Biochemist: Here are the two sequences, both numbered straight along the chain. The target is the HTH CENPB-type domain-containing protein from Haemonchus placei, possibly just one domain of it: MRVLNFKRLSALLREKVMEATEQGLTLSYAIVRHMAVRLNREHRLNEDFRASKSWIAKFVLECGGD
The starting binder is a nanobody, which reaches its target mainly through three loops, CDR1 to CDR3: QVQLVESGGGLVQAGGSLRLSCAASGSIANFKTVGWYRQAPGKQREVVATSRSDGRTNYADSVKGRFTISRDNDKNTVDLQMNNLKPEDTADYYCRALELIAGKAFKFYWGQGTQVTVSS

Predicted starting complex, target first:
Amino acid sequence: MRVLNFKRLSALLREKVMEATEQGLTLSYAIVRHMAVRLNREHRLNEDFRASKSWIAKFVLECGGD
Amino acid sequence: QVQLVESGGGLVQAGGSLRLSCAASGSIANFKTVGWYRQAPGKQREVVATSRSDGRTNYADSVKGRFTISRDNDKNTVDLQMNNLKPEDTADYYCRALELIAGKAFKFYWGQGTQVTVSS
């Protein structure tokens, strides 16, 4: 598990989330978790990645500019 | 449903100043984070400055010392004072708010944007 792979996962996920939010959608944390797991698998980024509740919550705050 | 409307954009010479204002149709005190984002042609939107409900602010490194975000919960406005503007600051500027919903969901509210052009 390399730090660069988590950085890339976050960048890909941010693009998807920003696209959805630009259309005014309300996103559940569950949907974001599914997106993260899918993107990770499709791009073969990190083995055994689990999108924990804390990881998702931190990601959402980082999208808010934290 | 909260709406965000930006104003204050325009054309300015390098070294000049502009003040952007974002007016919310509802209370901004309830948002977790409010802030300003920008998008230059051919680039992705990037954060410029944010103001958290706990008072903390964050700035992109490229604007620190030049830009100041301020919120006024009574007027429901979020302003961005931009000083010492550079051509690299040319972009569409968007106001954005983050609402956390019952610990299960979130929503971003976006304004329609205001254009800032900085000429040499």
């Amino acid at each position: 598990m390399r730090v660069l792979n988590f950085k890339r996962l976050s960048a890909l996920l941010r693009e998807k989330v920003m696209e959805a939010t630009e259309q005014g959608l309300t996103l559940s944390y569950a949907i974001v978790r599914h997106m993260a797991v899918r993107l990770n698998r499709e791009h073969r980024l990190n083995e055994d990645f689990r999108a924990s509740k804390s990881w998702i919550a931190k990601f959402v705050l980082e999208c808010g500019g934290d | 449903q909260v709406q965000l409307v930006e104003s204050g954009g325009g054309l300015v010479q390098a070294g000049g100043s502009l003040r952007l204002s974002c007016a919310a149709s509802g209370s901004i005190a309830n948002f977790k984070t409010v802030g300003w984002y920008r998008q230059a042609p051919g680039k992705q939107r990037e954060v410029v400055a944010t103001s958290r409900s706990d008072g903390r602010t964050n700035y992109a490194d490229s604007v620190k010392g030049r830009f100041t975000i301020s919120r006024d919960n009574d007027k429901n406005t979020v302003d961005l004072q931009m000083n010492n503007l550079k051509p690299e600051d040319t972009a569409d500027y968007y106001c954005r708010a983050l609402e956390l919903i019952a610990g299960k969901a979130f929503k971003f509210y976006w304004g329609q944007g205001t254009q800032v052009t900085v000429s040499s």
What does the site look like?

Structural biologist: It is a largely apolar patch on the target's helices, including Val17, Met18, Tyr29, Val32, Val60 and Leu61. Beside it lie the loop from Gly24 to Ser28 and the tail end at Gly65 and Asp66. Two target acids, Glu22 and Asp66, add negative charge. In the starting model, the binder's Phe106 and Phe108, both in CDR3, cover much of the apolar surface, while its Arg45 pairs with Glu22 and its Arg52 with Asp66. Treat these structures, and every effect on binding we discuss, as a model's reasonable guesses; nothing here has been measured.

Biochemist: The first trial is in CDR3, where the binder's Lys107 lies lightly against target Gly24, Leu25 and Thr26. I'm worried K107R might wreck binding. Should I be?

Structural biologist: No, it is predicted to leave binding about the same, so the parent keeps Lys107. The new Arg107 side chain hydrogen-bonds to the backbone of target Gly24, a contact the lysine lacks. Both side chains are long and positively charged, which probably explains why so little changes.

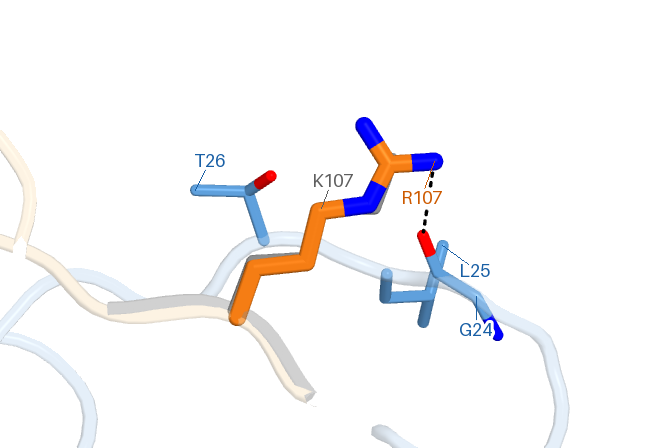
K107R on the binder, with the old side chain in gray, the new one in orange and target residues Gly24, Leu25 and Thr26 in blue. Only one of the repeated predictions is pictured each time, with dashes for its possible hydrogen bonds; the text counts only contacts that most of the models share.

Biochemist: Now CDR1. The binder's Thr33 sits at the edge of the contact, touching target Gly64 and Asp66 only slightly. Is the T33D variant predicted to strengthen or weaken binding to the target?

Structural biologist: Predicted to weaken it, so Thr33 stays in the parent. The swap replaces a small, neutral side chain with a negative one close to target Asp66, which is also negative. Repulsion between the two is a plausible reason, though the model can't place Asp33 with any confidence.

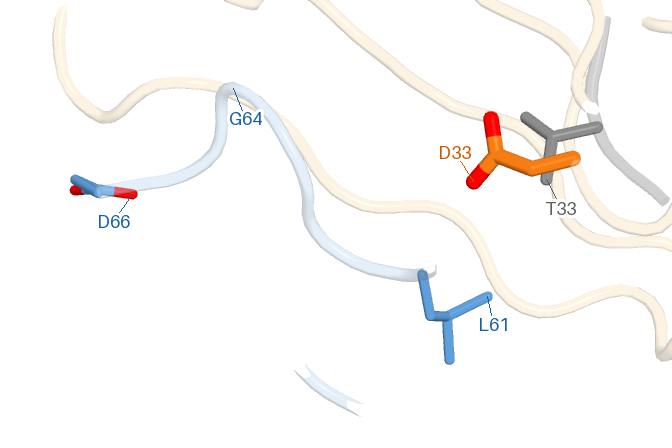
T33D on the binder, drawn with target residues Leu61, Gly64 and Asp66.

Biochemist: Back to CDR3. The binder's Phe108 rests against target Thr21, Cys63 and Gly64. Up, down, or flat: binding after F108W?

Structural biologist: Down, by the prediction, and the parent keeps Phe108. Tryptophan is also aromatic but larger, so the likely problem is fitting the extra bulk at this spot. That is only an inference, because the model gives no trustworthy position for Trp108.

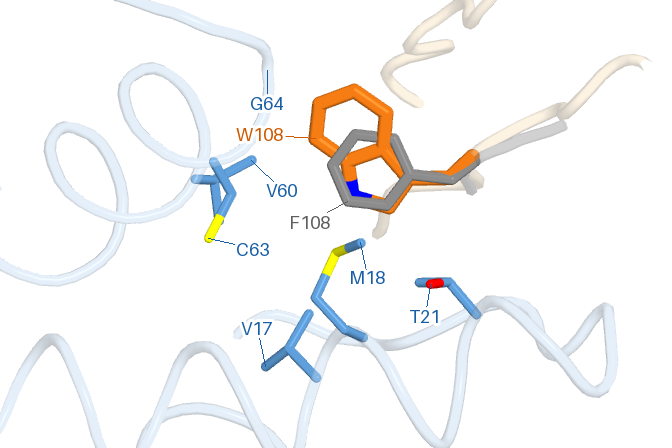
F108W on the binder, drawn with target residues Val17, Met18, Thr21, Val60, Cys63 and Gly64.

Biochemist: Next is a small CDR3 residue, the binder's Ala105, which grazes the target's loop from Thr26 through Ser28 and also Tyr29. How would you describe the impact of A105F on binding?

Structural biologist: Negligible, most likely, so the parent still has Ala105. The modelled Phe105 does lie more fully against target Thr26, Leu27 and Ser28. That added contact brings no predicted gain, and the contacts don't say why.

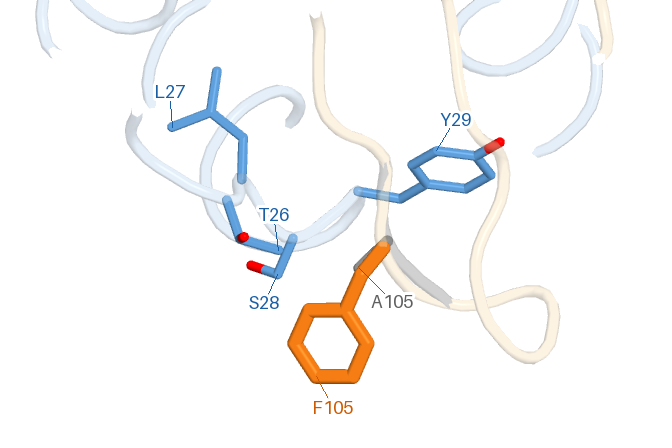
A105F on the binder, drawn with target residues Thr26, Leu27, Ser28 and Tyr29.

Biochemist: The binder's Phe106 is the next one along. Its side chain nestles among target Val17, Leu27, Tyr29, Val32 and Val60, and its backbone hydrogen-bonds with the backbone of Leu27. Predict the direction in which F106I shifts affinity for the target.

Structural biologist: Downward; affinity likely drops, and by a large margin. Phe106 remains in the parent. Isoleucine is still apolar, but it is smaller and has no aromatic ring, so it probably fills this greasy pocket less well. The model has no confident placement for Ile106, so the lost contacts can't be listed one by one.

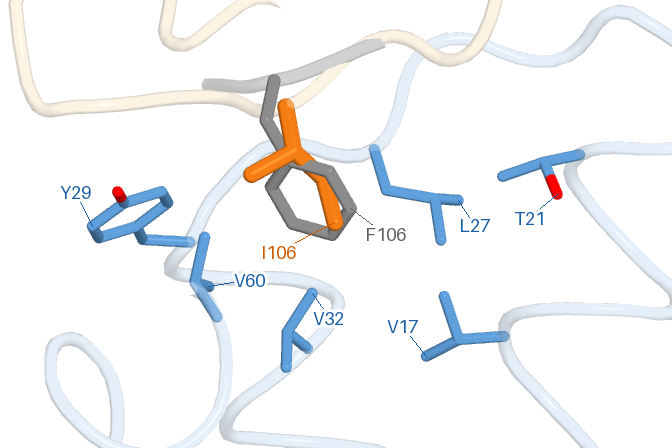
F106I on the binder, drawn with target residues Val17, Thr21, Leu27, Tyr29, Val32 and Val60.

Biochemist: Now CDR2, where the binder's Arg52 lies against target Asp66 and forms a salt bridge with it. I'm deciding whether to order the R52F variant of this binder. Does it bind the target better or worse than the parent?

Structural biologist: Better; binding is predicted to improve, and R52F becomes part of the new parent. Phe52 gives up the salt bridge but still packs against target Asp66. The binder's Arg56 now pairs with that acid, so its charge is still answered, which may be why the loss is tolerated. In the same model, the side chains of the binder's Thr33 and Tyr37 gain hydrogen bonds to the backbones of target Gly64 and Gly65.

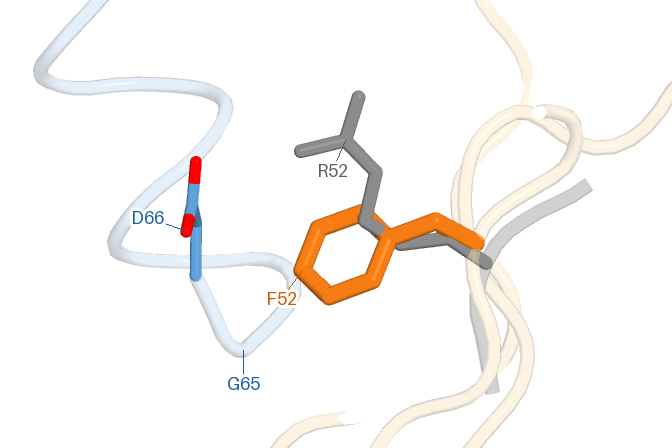
R52F on the binder, drawn with target residues Gly65 and Asp66.

Biochemist: So Phe52 is carried forward. In CDR3, the binder's Leu100 makes slight contact with target Tyr29 and Val60. I'm worried L100I might wreck binding. Should I be?

Structural biologist: No, it seems to leave predicted binding alone, and the parent keeps Leu100. Ile100 makes the same slight contacts with target Tyr29 and Val60. The two side chains are equally apolar and similar in size, so a flat result is unsurprising.

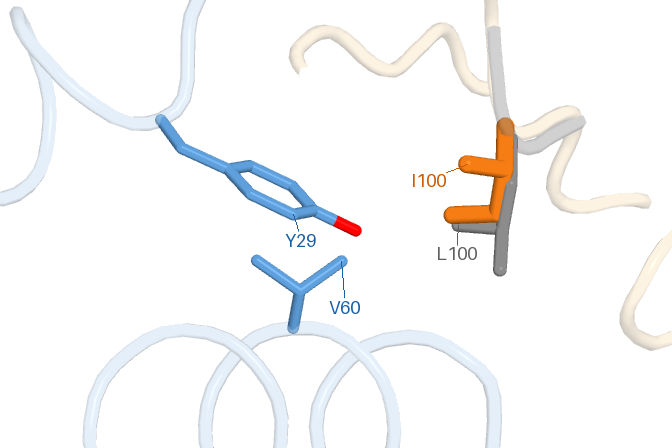
L100I on the binder, drawn with target residues Tyr29 and Val60.

Biochemist: Let's return to the binder's Lys107, beside target Gly24, Leu25 and Thr26. Is the K107P variant predicted to strengthen or weaken binding to the target?

Structural biologist: Predicted to weaken it, and severely, so Lys107 stays. Proline removes the long, charged side chain and also makes the backbone more rigid. Either could contribute, and this trial can't separate them. The model offers no reliable pose for Pro107.

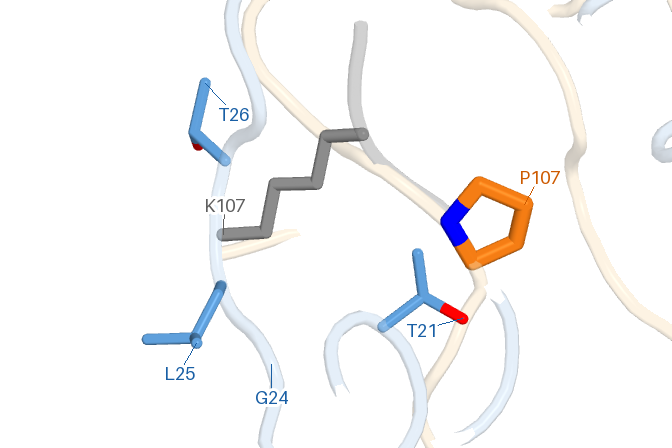
K107P on the binder, laid onto the earlier design's pose and drawn with target residues Thr21, Gly24, Leu25 and Thr26.

Biochemist: Position 108 again. In the current parent, the binder's Phe108 packs against target Met18, Thr21, Cys63 and Gly64. Up, down, or flat: binding after F108Q?

Structural biologist: Down, and far down, in the prediction; the parent keeps Phe108. Gln108 hydrogen-bonds to target Thr21 and rests on it, but loses the contacts with Met18, Cys63 and Gly64. The whole pose shifts too, with the binder's Thr33 and Tyr37 moving their hydrogen bonds from Gly64 to the backbones of Leu61 and Glu62. A polar side chain probably suits this mostly apolar spot poorly.

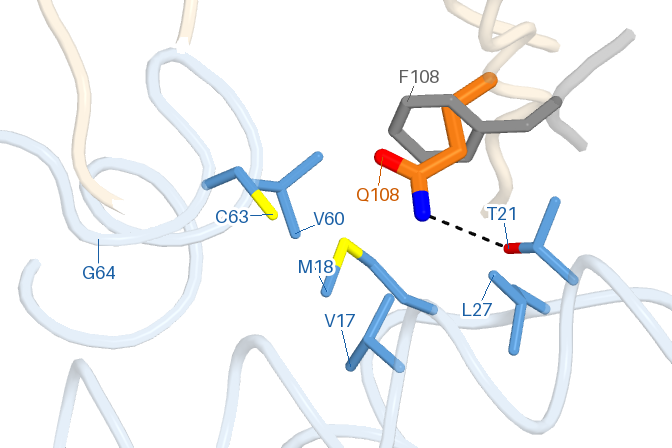
F108Q on the binder, drawn with target residues Val17, Met18, Thr21, Leu27, Val60, Cys63 and Gly64.

Biochemist: And a small polar residue at 107, in place of the binder's lysine? How would you describe the impact of K107S on binding?

Structural biologist: Negative, most likely, so Lys107 survives again. Ser107 gains a hydrogen bond to target Thr26, yet predicted binding still worsens. Serine is short and uncharged, and losing lysine's length and positive charge probably costs more than the new bond returns.

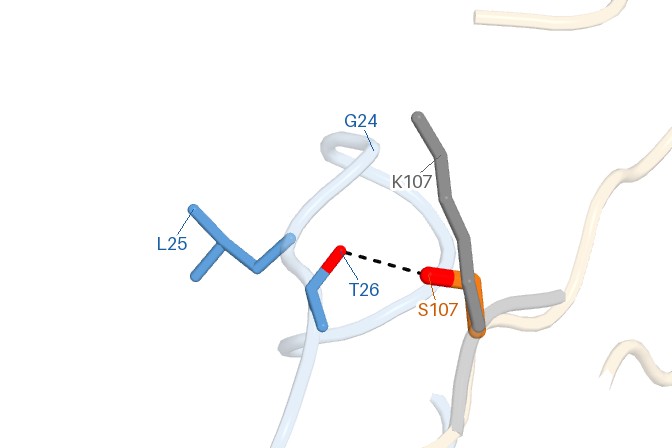
K107S on the binder, drawn with target residues Gly24, Leu25 and Thr26.

Biochemist: Here is another swap at 108, this time to a branched apolar side chain in place of the binder's phenylalanine. Predict the direction in which F108I shifts affinity for the target.

Structural biologist: Upward; affinity likely rises, and F108I joins R52F in the new parent. Ile108 keeps its packing on target Thr21 and Cys63 but gives up Met18 and Gly64. Elsewhere, the binder's Tyr37 now packs on target Gly65. Isoleucine stays apolar with less bulk than phenylalanine, which may fit better here, although the contact list alone wouldn't have forecast a gain.

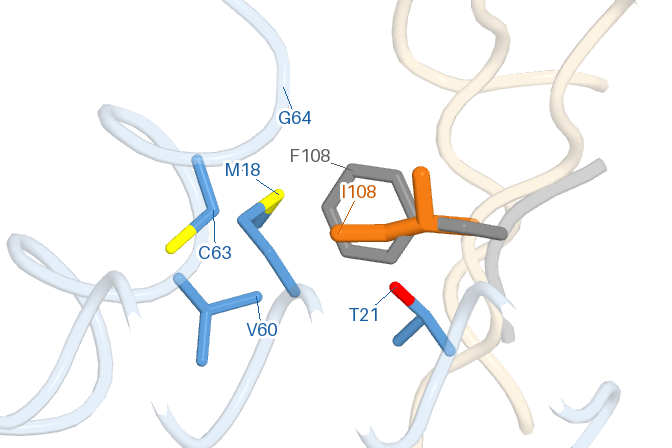
F108I on the binder, drawn with target residues Met18, Thr21, Val60, Cys63 and Gly64.

Biochemist: With Ile108 in place, look at the binder's Ile101, a CDR3 residue that just reaches target Thr26. I'm deciding whether to order the I101W variant of this binder. Does it bind the target better or worse than the parent?

Structural biologist: Worse; binding is predicted to drop, and Ile101 stays. Trp101 packs more firmly on target Thr26, so the local contact grows even as the overall prediction falls. Its much larger side chain may be hard to accommodate, but the contacts don't show where the cost arises.

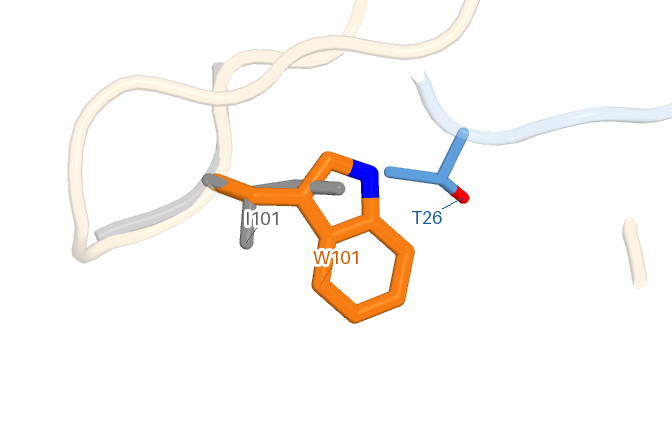
I101W on the binder, drawn with target residue Thr26.

Biochemist: Position 108 once more, now starting from the binder's Ile108, which packs on target Thr21 and Cys63. I'm worried I108M might wreck binding. Should I be?

Structural biologist: No, predicted binding holds about level, so the parent keeps Ile108. Met108 stays on target Thr21 and Cys63 and adds Met18, while the binder's Tyr37 loses its packing on Gly65. Methionine is another apolar side chain without phenylalanine's ring, which fits the idea that this spot accepts such residues.

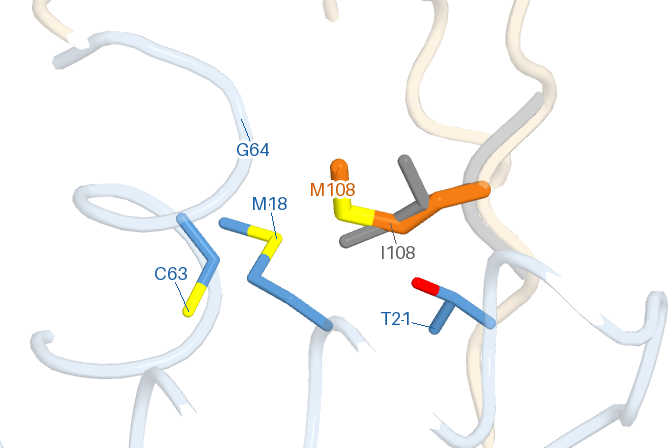
I108M on the binder, drawn with target residues Met18, Thr21, Cys63 and Gly64.

Biochemist: What about an apolar residue at 107, where the binder's lysine still lies near target Gly24, Leu25 and Thr26? Is the K107L variant predicted to strengthen or weaken binding to the target?

Structural biologist: Predicted to weaken it, by a wide margin, so Lys107 remains. Leu107 packs on target Thr26 more closely than lysine does, but its positive charge is gone. That loss is the likeliest reason, though the model shows no target acid paired with Lys107. The binder's Tyr37 also stops packing on target Gly65.

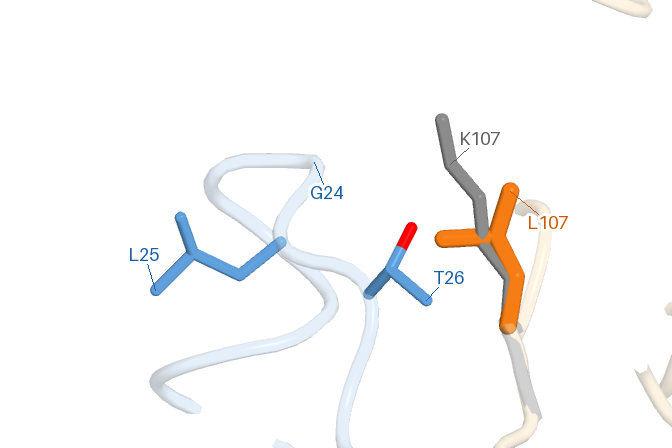
K107L on the binder, drawn with target residues Gly24, Leu25 and Thr26.

Biochemist: Back to the binder's Ile101 and its light touch on target Thr26. Up, down, or flat: binding after I101L?

Structural biologist: Flat, by the prediction, and the parent keeps Ile101. Leu101 touches target Thr26 just as lightly, and it matches isoleucine in size and polarity. Tyr37's packing on target Gly65 disappears here as well, so losing that contact needn't lower the prediction.

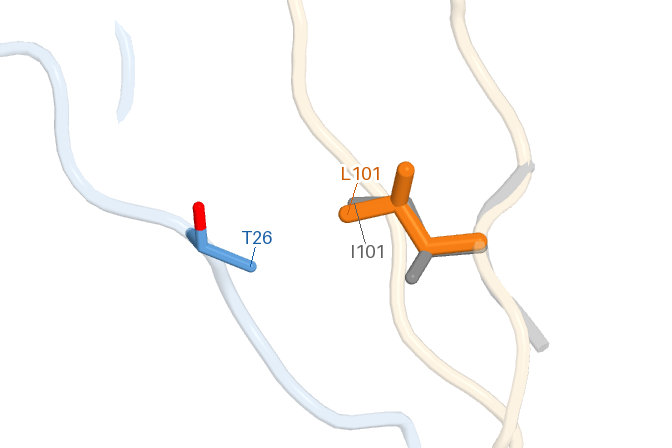
I101L on the binder, drawn with target residue Thr26.

Biochemist: And proline at the same CDR3 position? How would you describe the impact of I101P on binding?

Structural biologist: Negative, most likely, so Ile101 stays. Pro101 keeps the same faint contact with target Thr26, so the contacts don't explain the drop. Proline's restriction of the backbone is a reasonable suspect.

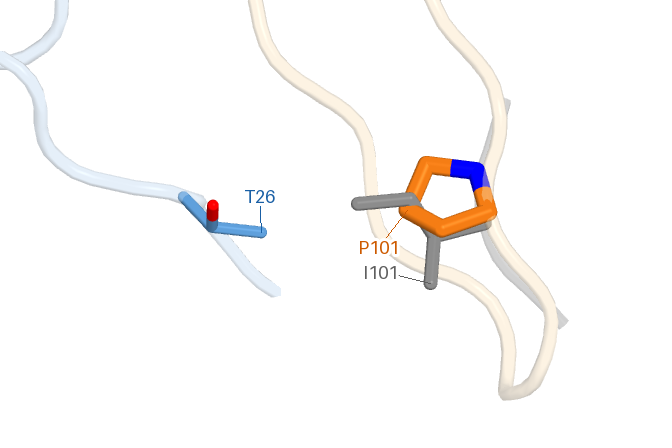
I101P on the binder, drawn with target residue Thr26.

Biochemist: Which design comes out on top overall?

Structural biologist: The parent carrying R52F and F108I, predicted to bind far better than the starting nanobody. The model is only moderately confident in its interface. The full sequence is: QVQLVESGGGLVQAGGSLRLSCAASGSIANFKTVGWYRQAPGKQREVVATSFSDGRTNYADSVKGRFTISRDNDKNTVDLQMNNLKPEDTADYYCRALELIAGKAFKIYWGQGTQVTVSS

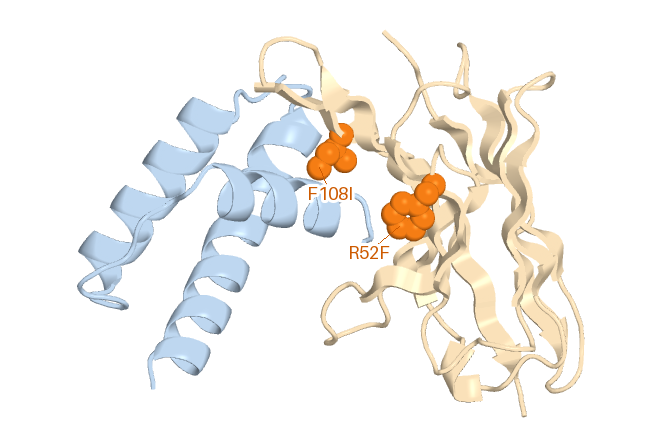
The whole final complex, with the target in pale blue, the binder in pale orange and the side chains that differ from the start as orange spheres.

Biochemist: So what does this target want from a binder?

Structural biologist: The predictions favor an apolar core in CDR3. At binder position 106, keep phenylalanine among target Val17, Leu27, Tyr29, Val32 and Val60; isoleucine costs a lot. At 108, against Thr21 and Cys63, choose a mid-sized apolar side chain. Isoleucine beats phenylalanine and methionine matches isoleucine, while tryptophan, tried in the earlier Arg52 background, and glutamine both fall short of phenylalanine.

At 107, keep a long, positive side chain. Arginine holds level, while serine, leucine and proline all lose, even where they gain a contact. At 52, phenylalanine against target Asp66 outdoes arginine, though it is the only replacement tried, and Arg56 may help by taking over the charge pairing. At 33, avoid adding a negative charge near that same acid.

At 101, isoleucine or leucine will do, but tryptophan and proline are best avoided. Positions 100 and 105 look tolerant of the single swap each received. The binder's Arg45, facing target Glu22, and its Thr50, Arg96 and Leu98 also make contacts in the final model. They seem worth keeping, but no trial tests them. More contact isn't a reliable guide by itself: several swaps gain a contact and still come out level or worse.